The target was a phage tail assembly protein from an unclassified Paenibacillus.

Target sequence: MEEYKLSKPIEFDGKKIESLSLNLEGLSGTDIMLCEQEFRDRCRPGEIVELIEVNKLFLSILAARAAKVPFDVLGALSAKDFCRITVEVQAFLAP

Starting nanobody, numbered sequentially along the chain: QVQLQESGGGLVQAGDSLRLSCAASGRWELILEVGWFRQAPGKEREFVAASMALEFYADSVKGRFTISRNNAKNTVYLQMNSLKPEDTAVYYCVASHGTDFFPRPRNYDKFYWGQGTQVTVSS

Modelled complex:
């Protein structure tokens, strides 16, 4: 389990979050498929995304699952932390 | 896939406590988020509590209700203290594969729901 310390801690629902514990290695193929379904639910009807594995929305859904936090926590992160976390998730998916 | 069954509801007086239980069966290992919703007569279903790595509560129950879970027994609990007449509702145990339960559910059809248990708080 990899712990990512936020460069800018946030407050979410009255809770101070200073780090996220990303358990990417614990994700199964089923976890990935469930994240894709959640991604599709957020897309506009008929929207085509050809490379979801580099899509920031998809990567942030995966990050939320790996950290076991509500998705909206990812949107509350600083841009720097959001981009660093989604790059970490993208790198995990790359061969 | 996942089946949920609530218990522990009943009729109590204002100020009393109740503990609701929710037994789960099926593919529990795929469930990420568990929680409770309630529906008062003539009202829409509303969020009460959710549990993932952290616990989250509706403002109306913060400090009075506590969600917990026992993963070894596939059971979710809602401890309800300092009950008020406005807490009267059918309480539903809810489970989801996703991360979109709190603060606002995006699609109720994606959730697994119990049958509900009635909680009635008399003044």
């Amino acid at each position: 389990m990899e712990e990512y310390k936020l460069s800018k801690p946030i407050e979410f629902d009255g809770k101070k979050i200073e780090s996220l514990s990303l358990n990417l290695e614990g994700l199964s193929g089923t976890d990935i498929m469930l994240c894709e379904q959640e991604f599709r639910d957020r897309c506009r009807p008929g929207e085509i995304v050809e490379l979801i594995e580099v899509n920031k929305l998809f990567l942030s859904i995966l990050a939320a699952r790996a950290a076991k936090v509500p998705f909206d926590v990812l949107g509350a992160l600083s841009a720097k932390d959001f981009c660093r976390i989604t790059v970490e998730v993208q790198a995990f998916l790359a061969p | 896939q996942v089946q949920l069954q609530e218990s522990g509801g009943g009729l109590v007086q204002a100020g009393d406590s109740l503990r609701l239980s929710c037994a789960a069966s099926g593919r529990w290992e795929l469930i990420l988020e568990v929680g409770w919703f309630r529906q008062a007569p003539g009202k829409e279903r509303e969020f009460v509590a959710a549990s993932m790595a952290l616990e989250f509560y509706a403002d109306s129950v913060k400090g009075r209700f506590t969600i917990s879970r026992n993963n070894a027994k596939n059971t979710v609990y809602l401890q309800m203290n300092s009950l008020k007449p406005e807490d009267t509702a059918v309480y539903y145990c809810v489970a989801s594969h996703g991360t979109d339960f709190f603060p606002r559910p995006r699609n109720y059809d994606k959730f697994y729901w119990g049958q509900g248990t009635q909680v009635t708080v008399s003044s």

All structures and binding changes described here were predicted by computation, and none was confirmed by measurement.

## Mutant 1

The starting nanobody, the first template, received Phe56Gln in CDR2 and Thr99His in CDR3. Phe56 had rested against target Phe12, Asp13, Lys15 and Pro70, while Thr99 had hydrogen-bonded to target Glu38 and the Phe71 backbone and touched Ala64.

Engagement was predicted to be impaired. The mutant could not be placed reliably on the target. Either the lost aromatic ring or the added bulk at 99 could have been responsible.

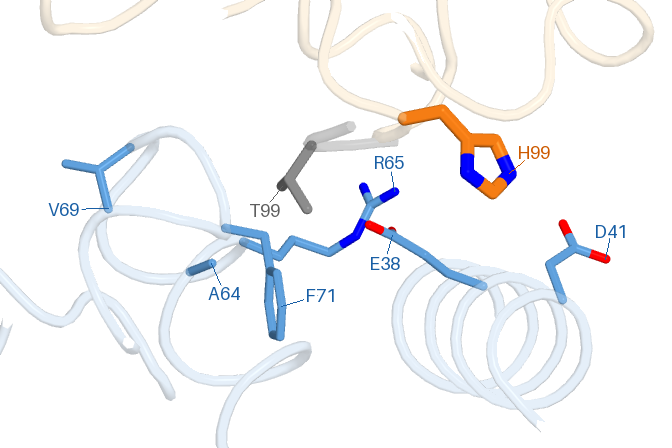
Thr99His laid onto the earlier pose near target Glu38, Ala64 and Phe71, with the old side chain gray, the new one orange and target residues blue. In every panel, a dashed line is a polar contact in that particular model; only those that persist from model to model count as bonds in the text.

## Mutant 2

Leu32Glu changed a CDR1 residue that had lain against target Arg65 and Lys68.

The prediction was much looser binding, with no dependable pose. Although both partners are positively charged, leucine probably met the hydrocarbon portions of their side chains, where a carboxylate would be costly to bury.

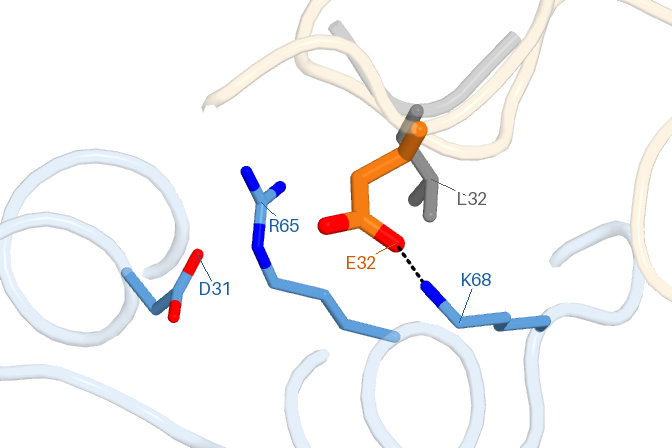
Leu32Glu with target Asp31, Arg65 and Lys68.

## Mutant 3

Leu32Tyr, at the same site, was paired with His97Arg in CDR3. His97 had touched target Leu34 and made a backbone hydrogen bond to Arg65.

Grafting these onto the template loosened its predicted grip, and the pose became uncertain. Tyrosine may have been too large, or arginine may have been repelled by target Arg65.

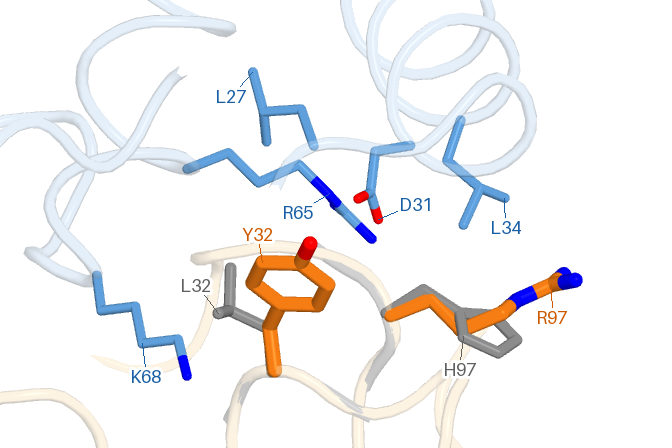
Leu32Tyr and His97Arg with target Leu34, Arg65 and Lys68.

## Mutant 4

Phe56His replaced the ring that had covered target Phe12 and Pro70 with a smaller one.

In the models, this mutant looked like a long step backward and lacked a reliable pose. As a single change, it suggested that this patch preferred a hydrophobic ring to a polar one.

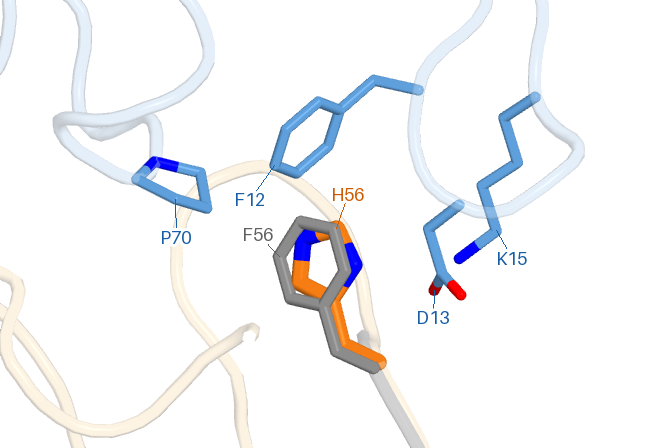
Phe56His with target Phe12, Asp13, Lys15 and Pro70.

## Mutant 5

Phe101Tyr added a hydroxyl to a CDR3 residue that had made no consistent contact with the target.

Predicted engagement was greatly enhanced, and the mutant became the template. Tyr101 settled against target Phe12, Asp13 and Pro70 and hydrogen-bonded to Asp13. Binder Phe102 gave up its contacts with Phe12 and Asp13, and binder Lys62 lost its salt bridge to Asp13. The hydroxyl probably anchored the ring on this patch, more than repaying those losses.

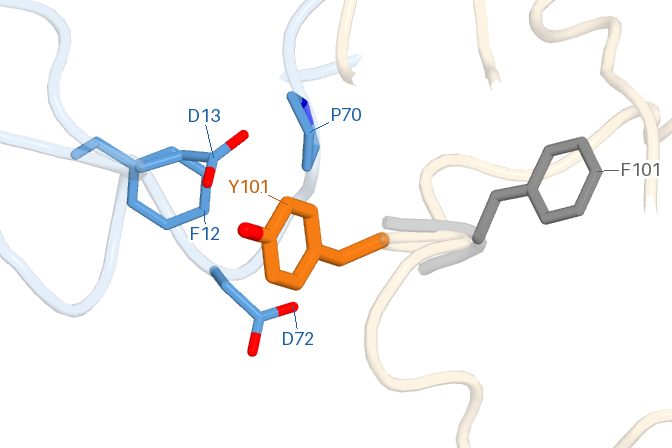
Phe101Tyr, with the old binder laid onto the new pose, beside target Phe12, Asp13 and Pro70.

## Mutant 6

Ala53Ser altered a CDR2 residue that had touched target Lys68 and shared a backbone-to-backbone hydrogen bond with it.

Predicted binding held steady, and the template was retained. Serine kept both contacts and added a hydrogen bond to the Lys68 backbone, which perhaps only replaced one with water.

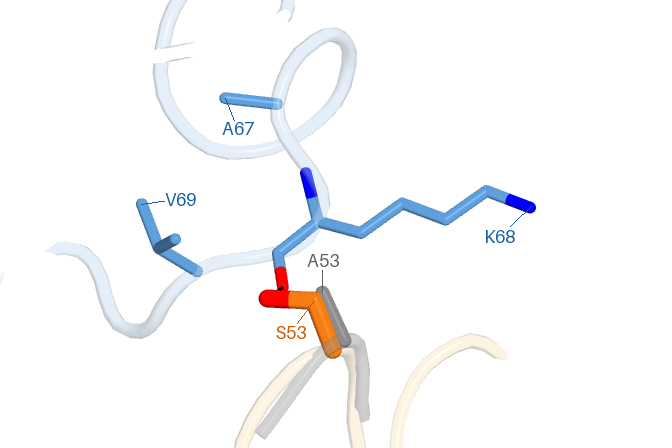
Ala53Ser with target Ala67, Lys68 and Val69.

## Mutant 7

Asp100His changed a CDR3 residue that, in the current template, formed a salt bridge with target Arg42.

The change weakened the modelled grip. Histidine only grazed target Glu38, Arg42 and Pro70, and binder Thr99 lost its packing against Glu38. New contacts elsewhere, including a salt bridge from binder Arg106 to target Asp72, did not compensate. An acid appeared to suit the neighborhood of Arg42 better.

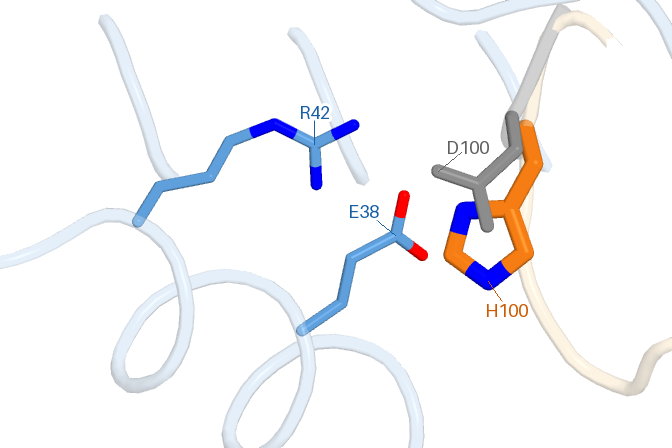
Asp100His with target Glu38 and Arg42.

## Mutant 8

His97Leu placed an aliphatic side chain where histidine had met target Leu34 and bonded through its backbone to Arg65.

Computationally, the mutant looked like a wash and was not kept. Leucine preserved both interactions, although binder Asp100 lost its salt bridge. Neither contact at 97 seemed to require histidine.

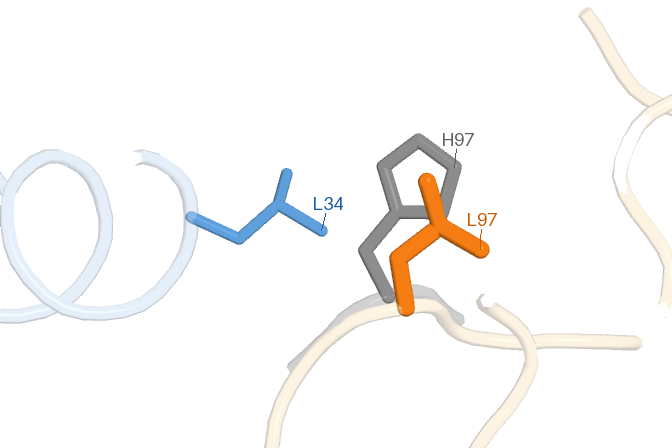
His97Leu with target Leu34.

## Mutant 9

Leu30Trp in CDR1 was combined with Leu54Thr in CDR2. Leu30 had contacted target Thr30 and Leu34, with a backbone hydrogen bond to Arg65, and Leu54 had leaned on target Lys15.

Engagement was expected to suffer. Tryptophan kept those contacts and added a hydrogen bond to target Ser28, whereas threonine scarcely reached Lys15. Lost packing at 54 was a plausible cause, but a cost from the bulky tryptophan could not be excluded.

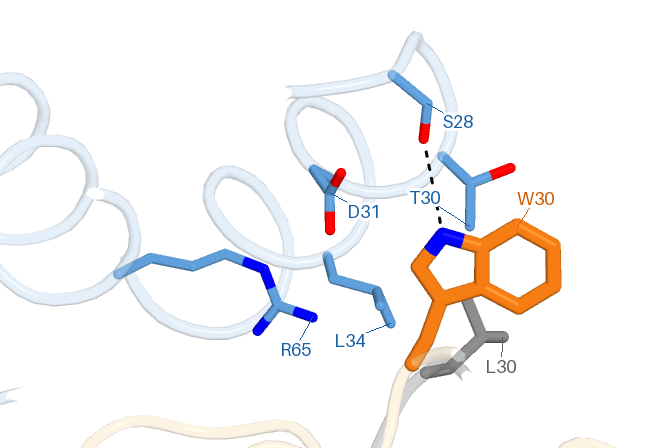
Leu30Trp with target Ser28, Thr30, Leu34 and Arg65.

## Mutant 10

His97Asp and Gly98Ser changed adjacent CDR3 residues. His97 had contacted target Leu34 and Arg65, while Gly98 had only brushed target Glu38.

Tighter binding was predicted, and this mutant became the template. Asp97 retained histidine's contacts, and Ser98 lightly touched Glu38 and Arg65. Binder Arg104 gained a salt bridge to target Asp13 and binder Leu54 reached target Ile17, while the Asp100 bridge and the contact of Phe56 with target Pro70 were lost. An acid near Arg65 or a stiffer loop may have helped, but neither change was tested alone.

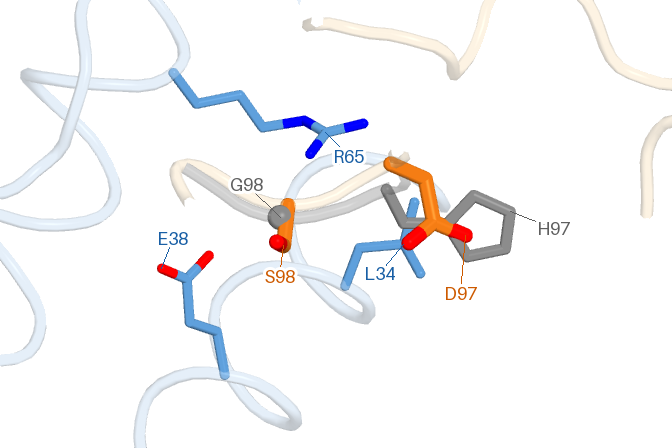
His97Asp and Gly98Ser with target Leu34, Glu38 and Arg65.

## Mutant 11

Met52Phe in CDR2 accompanied Tyr101Ile. Met52 had lain along target Lys68, Val69 and Pro70, and Tyr101 had covered target Phe12 and Pro70 while bonding to Asp13.

Together they greatly loosened the predicted grip, leaving no trustworthy pose. Isoleucine could not supply tyrosine's hydrogen bond, and rigid phenylalanine may have fitted poorly where flexible methionine had been.

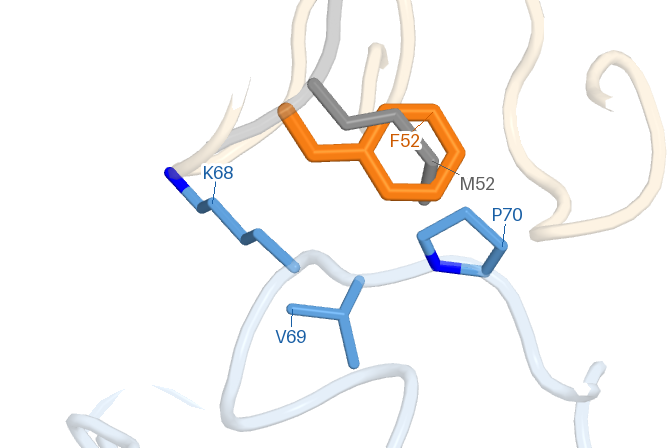
Met52Phe with target Lys68, Val69 and Pro70.

## Mutant 12

Leu32Ile and Thr99Ile introduced two isoleucines. Leu32 had touched target Arg65, and Thr99 had sat among target Ala64, Arg65 and Phe71, bonding to Glu38 through both side chain and backbone.

This mutant looked like a step backward in the calculations. Ile32 still met Arg65, and Ile99 kept the Phe71 backbone bond and reached target Ile61, but lost all contact with Glu38. Removing threonine's hydroxyl was the likelier cause, though it was not isolated.

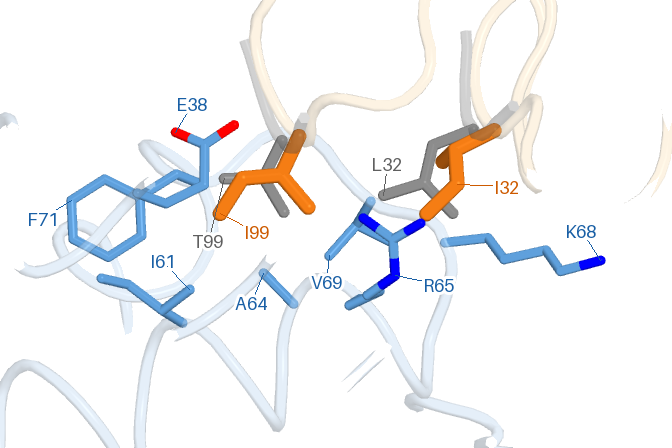
Thr99Ile and Leu32Ile with target Glu38, Ile61, Arg65 and Phe71.

## Mutant 13

Ala53Tyr and Glu55Asp both lay in CDR2. Ala53 had touched and bonded to target Lys68, and the Glu55 backbone had bonded to target Lys15.

Modelled engagement was impaired. Both backbone bonds survived, but Tyr53 rested on target Val69 instead of Lys68, and binder Leu54 left target Ile17. The large ring may have displaced the loop, although the shorter acid could also have contributed.

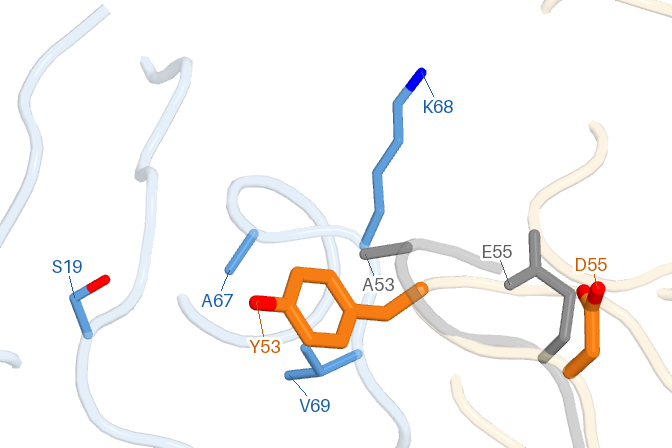
Ala53Tyr and Glu55Asp with target Ser19, Lys68 and Val69.

## Mutant 14

Asp100Glu was paired with Pro103Gly in CDR3. Asp100 by now only skimmed target Glu38 and Pro70, and Pro103 had no lasting target contact.

The models indicated tighter binding, and the mutant became the template. Glu100 formed a salt bridge with target Arg42, while Gly103 made no steady contact. Binder Phe56 regained target Pro70 and binder Arg104 met target Phe12, although Leu54 left target Lys15. Glutamate's longer reach, glycine's flexibility or both could have explained the gain.

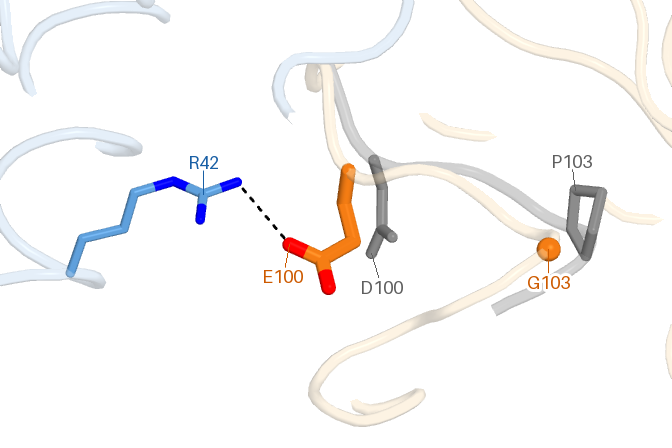
Asp100Glu and Pro103Gly with target Arg42.

## Mutant 15

Leu32Asp and Thr99Lys put charges where leucine had rested on target Arg65 and Lys68 and threonine had bonded to target Glu38.

The predicted grip was greatly weakened, and no convincing pose emerged. Opposite charges were available nearby, but both sites probably depended on close packing of uncharged side chains. The pairing prevented blaming either alone.

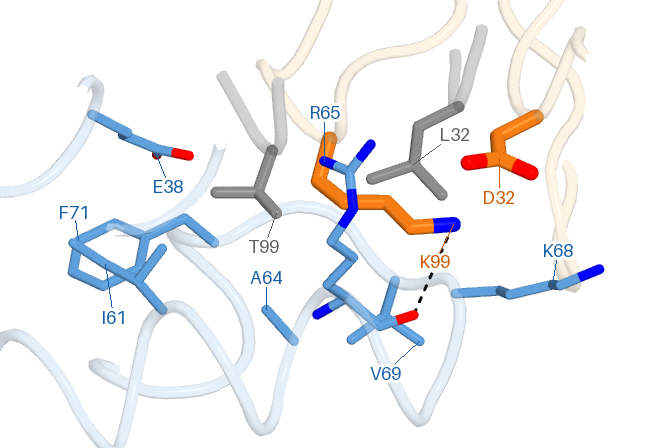
Thr99Lys and Leu32Asp with target Glu38, Arg65, Lys68 and Phe71.

## Mutant 16

Ala53Gln and Leu54Tyr enlarged the residues that had touched target Lys68 and Ile17, respectively.

By prediction this was an even trade, and the template stayed. Gln53 kept alanine's contacts, and Tyr54 spread over target Lys15, Ile17 and Val69 and bonded to the Ser19 backbone. Binder Glu55 lost its backbone bond to Lys15, which may have offset these additions.

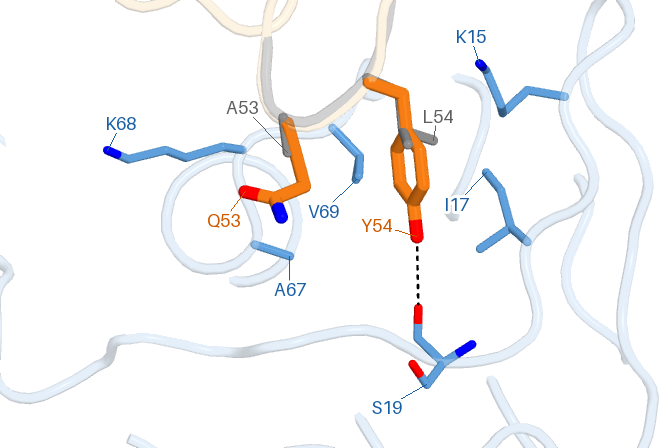
Leu54Tyr and Ala53Gln with target Lys15, Ile17, Ser19 and Lys68.

## Mutant 17

Phe56Tyr and Tyr101Leu changed the two rings that had shared target Phe12 and Pro70. Phe56 had also touched target Lys15, and Tyr101 had bonded to target Asp13.

Engagement was predicted to be severely impaired. Leu101 kept Phe12 and Pro70 but lost Asp13, while Tyr56 traded Lys15 for Asp13 without a hydrogen bond. Binder Leu32 and Ala53 also lost packing against target Lys68. The missing bond at 101 fitted the earlier results, though added polarity at 56 may have mattered too.

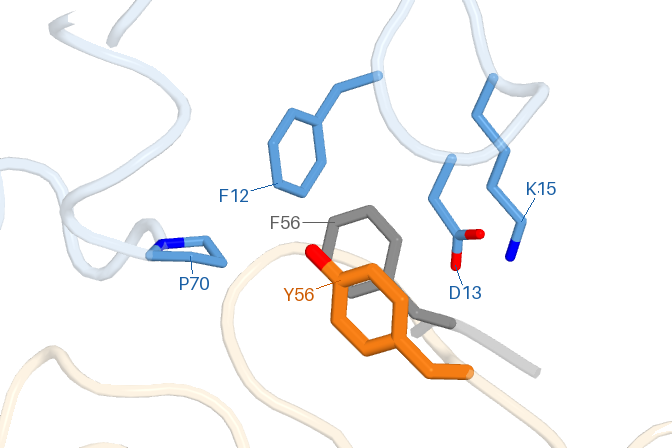
Phe56Tyr with target Phe12, Asp13, Lys15 and Pro70.

## The final design

Mutant 14 was the best overall, carrying His97Asp, Gly98Ser, Asp100Glu, Phe101Tyr and Pro103Gly, all in CDR3. Its interface was modelled with confidence, and its predicted binding was far better than that of the starting nanobody.

Final sequence: QVQLQESGGGLVQAGDSLRLSCAASGRWELILEVGWFRQAPGKEREFVAASMALEFYADSVKGRFTISRNNAKNTVYLQMNSLKPEDTAVYYCVASDSTEYFGRPRNYDKFYWGQGTQVTVSS

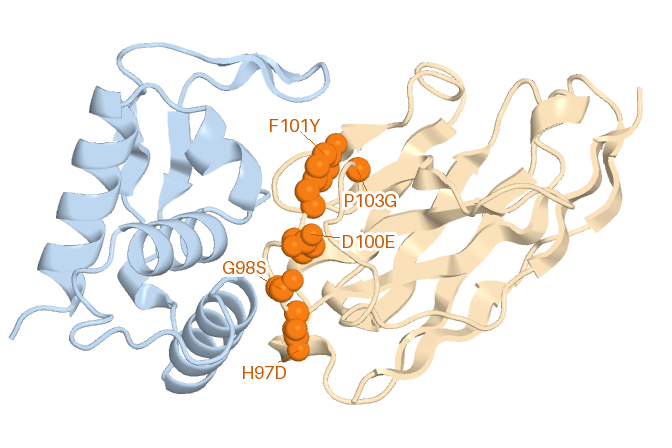
The final complex, with the target pale blue, the binder pale orange and side chains that differ from the start shown as orange spheres.

## What the predictions favored

At target Phe12 and Pro70, the predictions favored two binder rings: phenylalanine at 56 and tyrosine at 101, whose hydroxyl could reach Asp13. Along the target's helices they favored leucine at 32 against Arg65 and Lys68, and a small, hydroxyl-bearing threonine at 99 between Glu38 and Phe71. Binder Met52 and backbone bonds from 30, 53, 55 and 97 supported these sites, with some side-chain freedom at 53 and 97. The best design added salt bridges from binder Glu100, Arg104 and Lys110 to target Arg42, Asp13 and Asp41, respectively.

The models argued against an acid at 32, a more polar residue at 56, and replacing Thr99 or Tyr101, although the evidence against those last two replacements came mostly from paired changes. Neither a nearby opposite charge nor an extra hydrogen bond was enough by itself to improve predicted binding.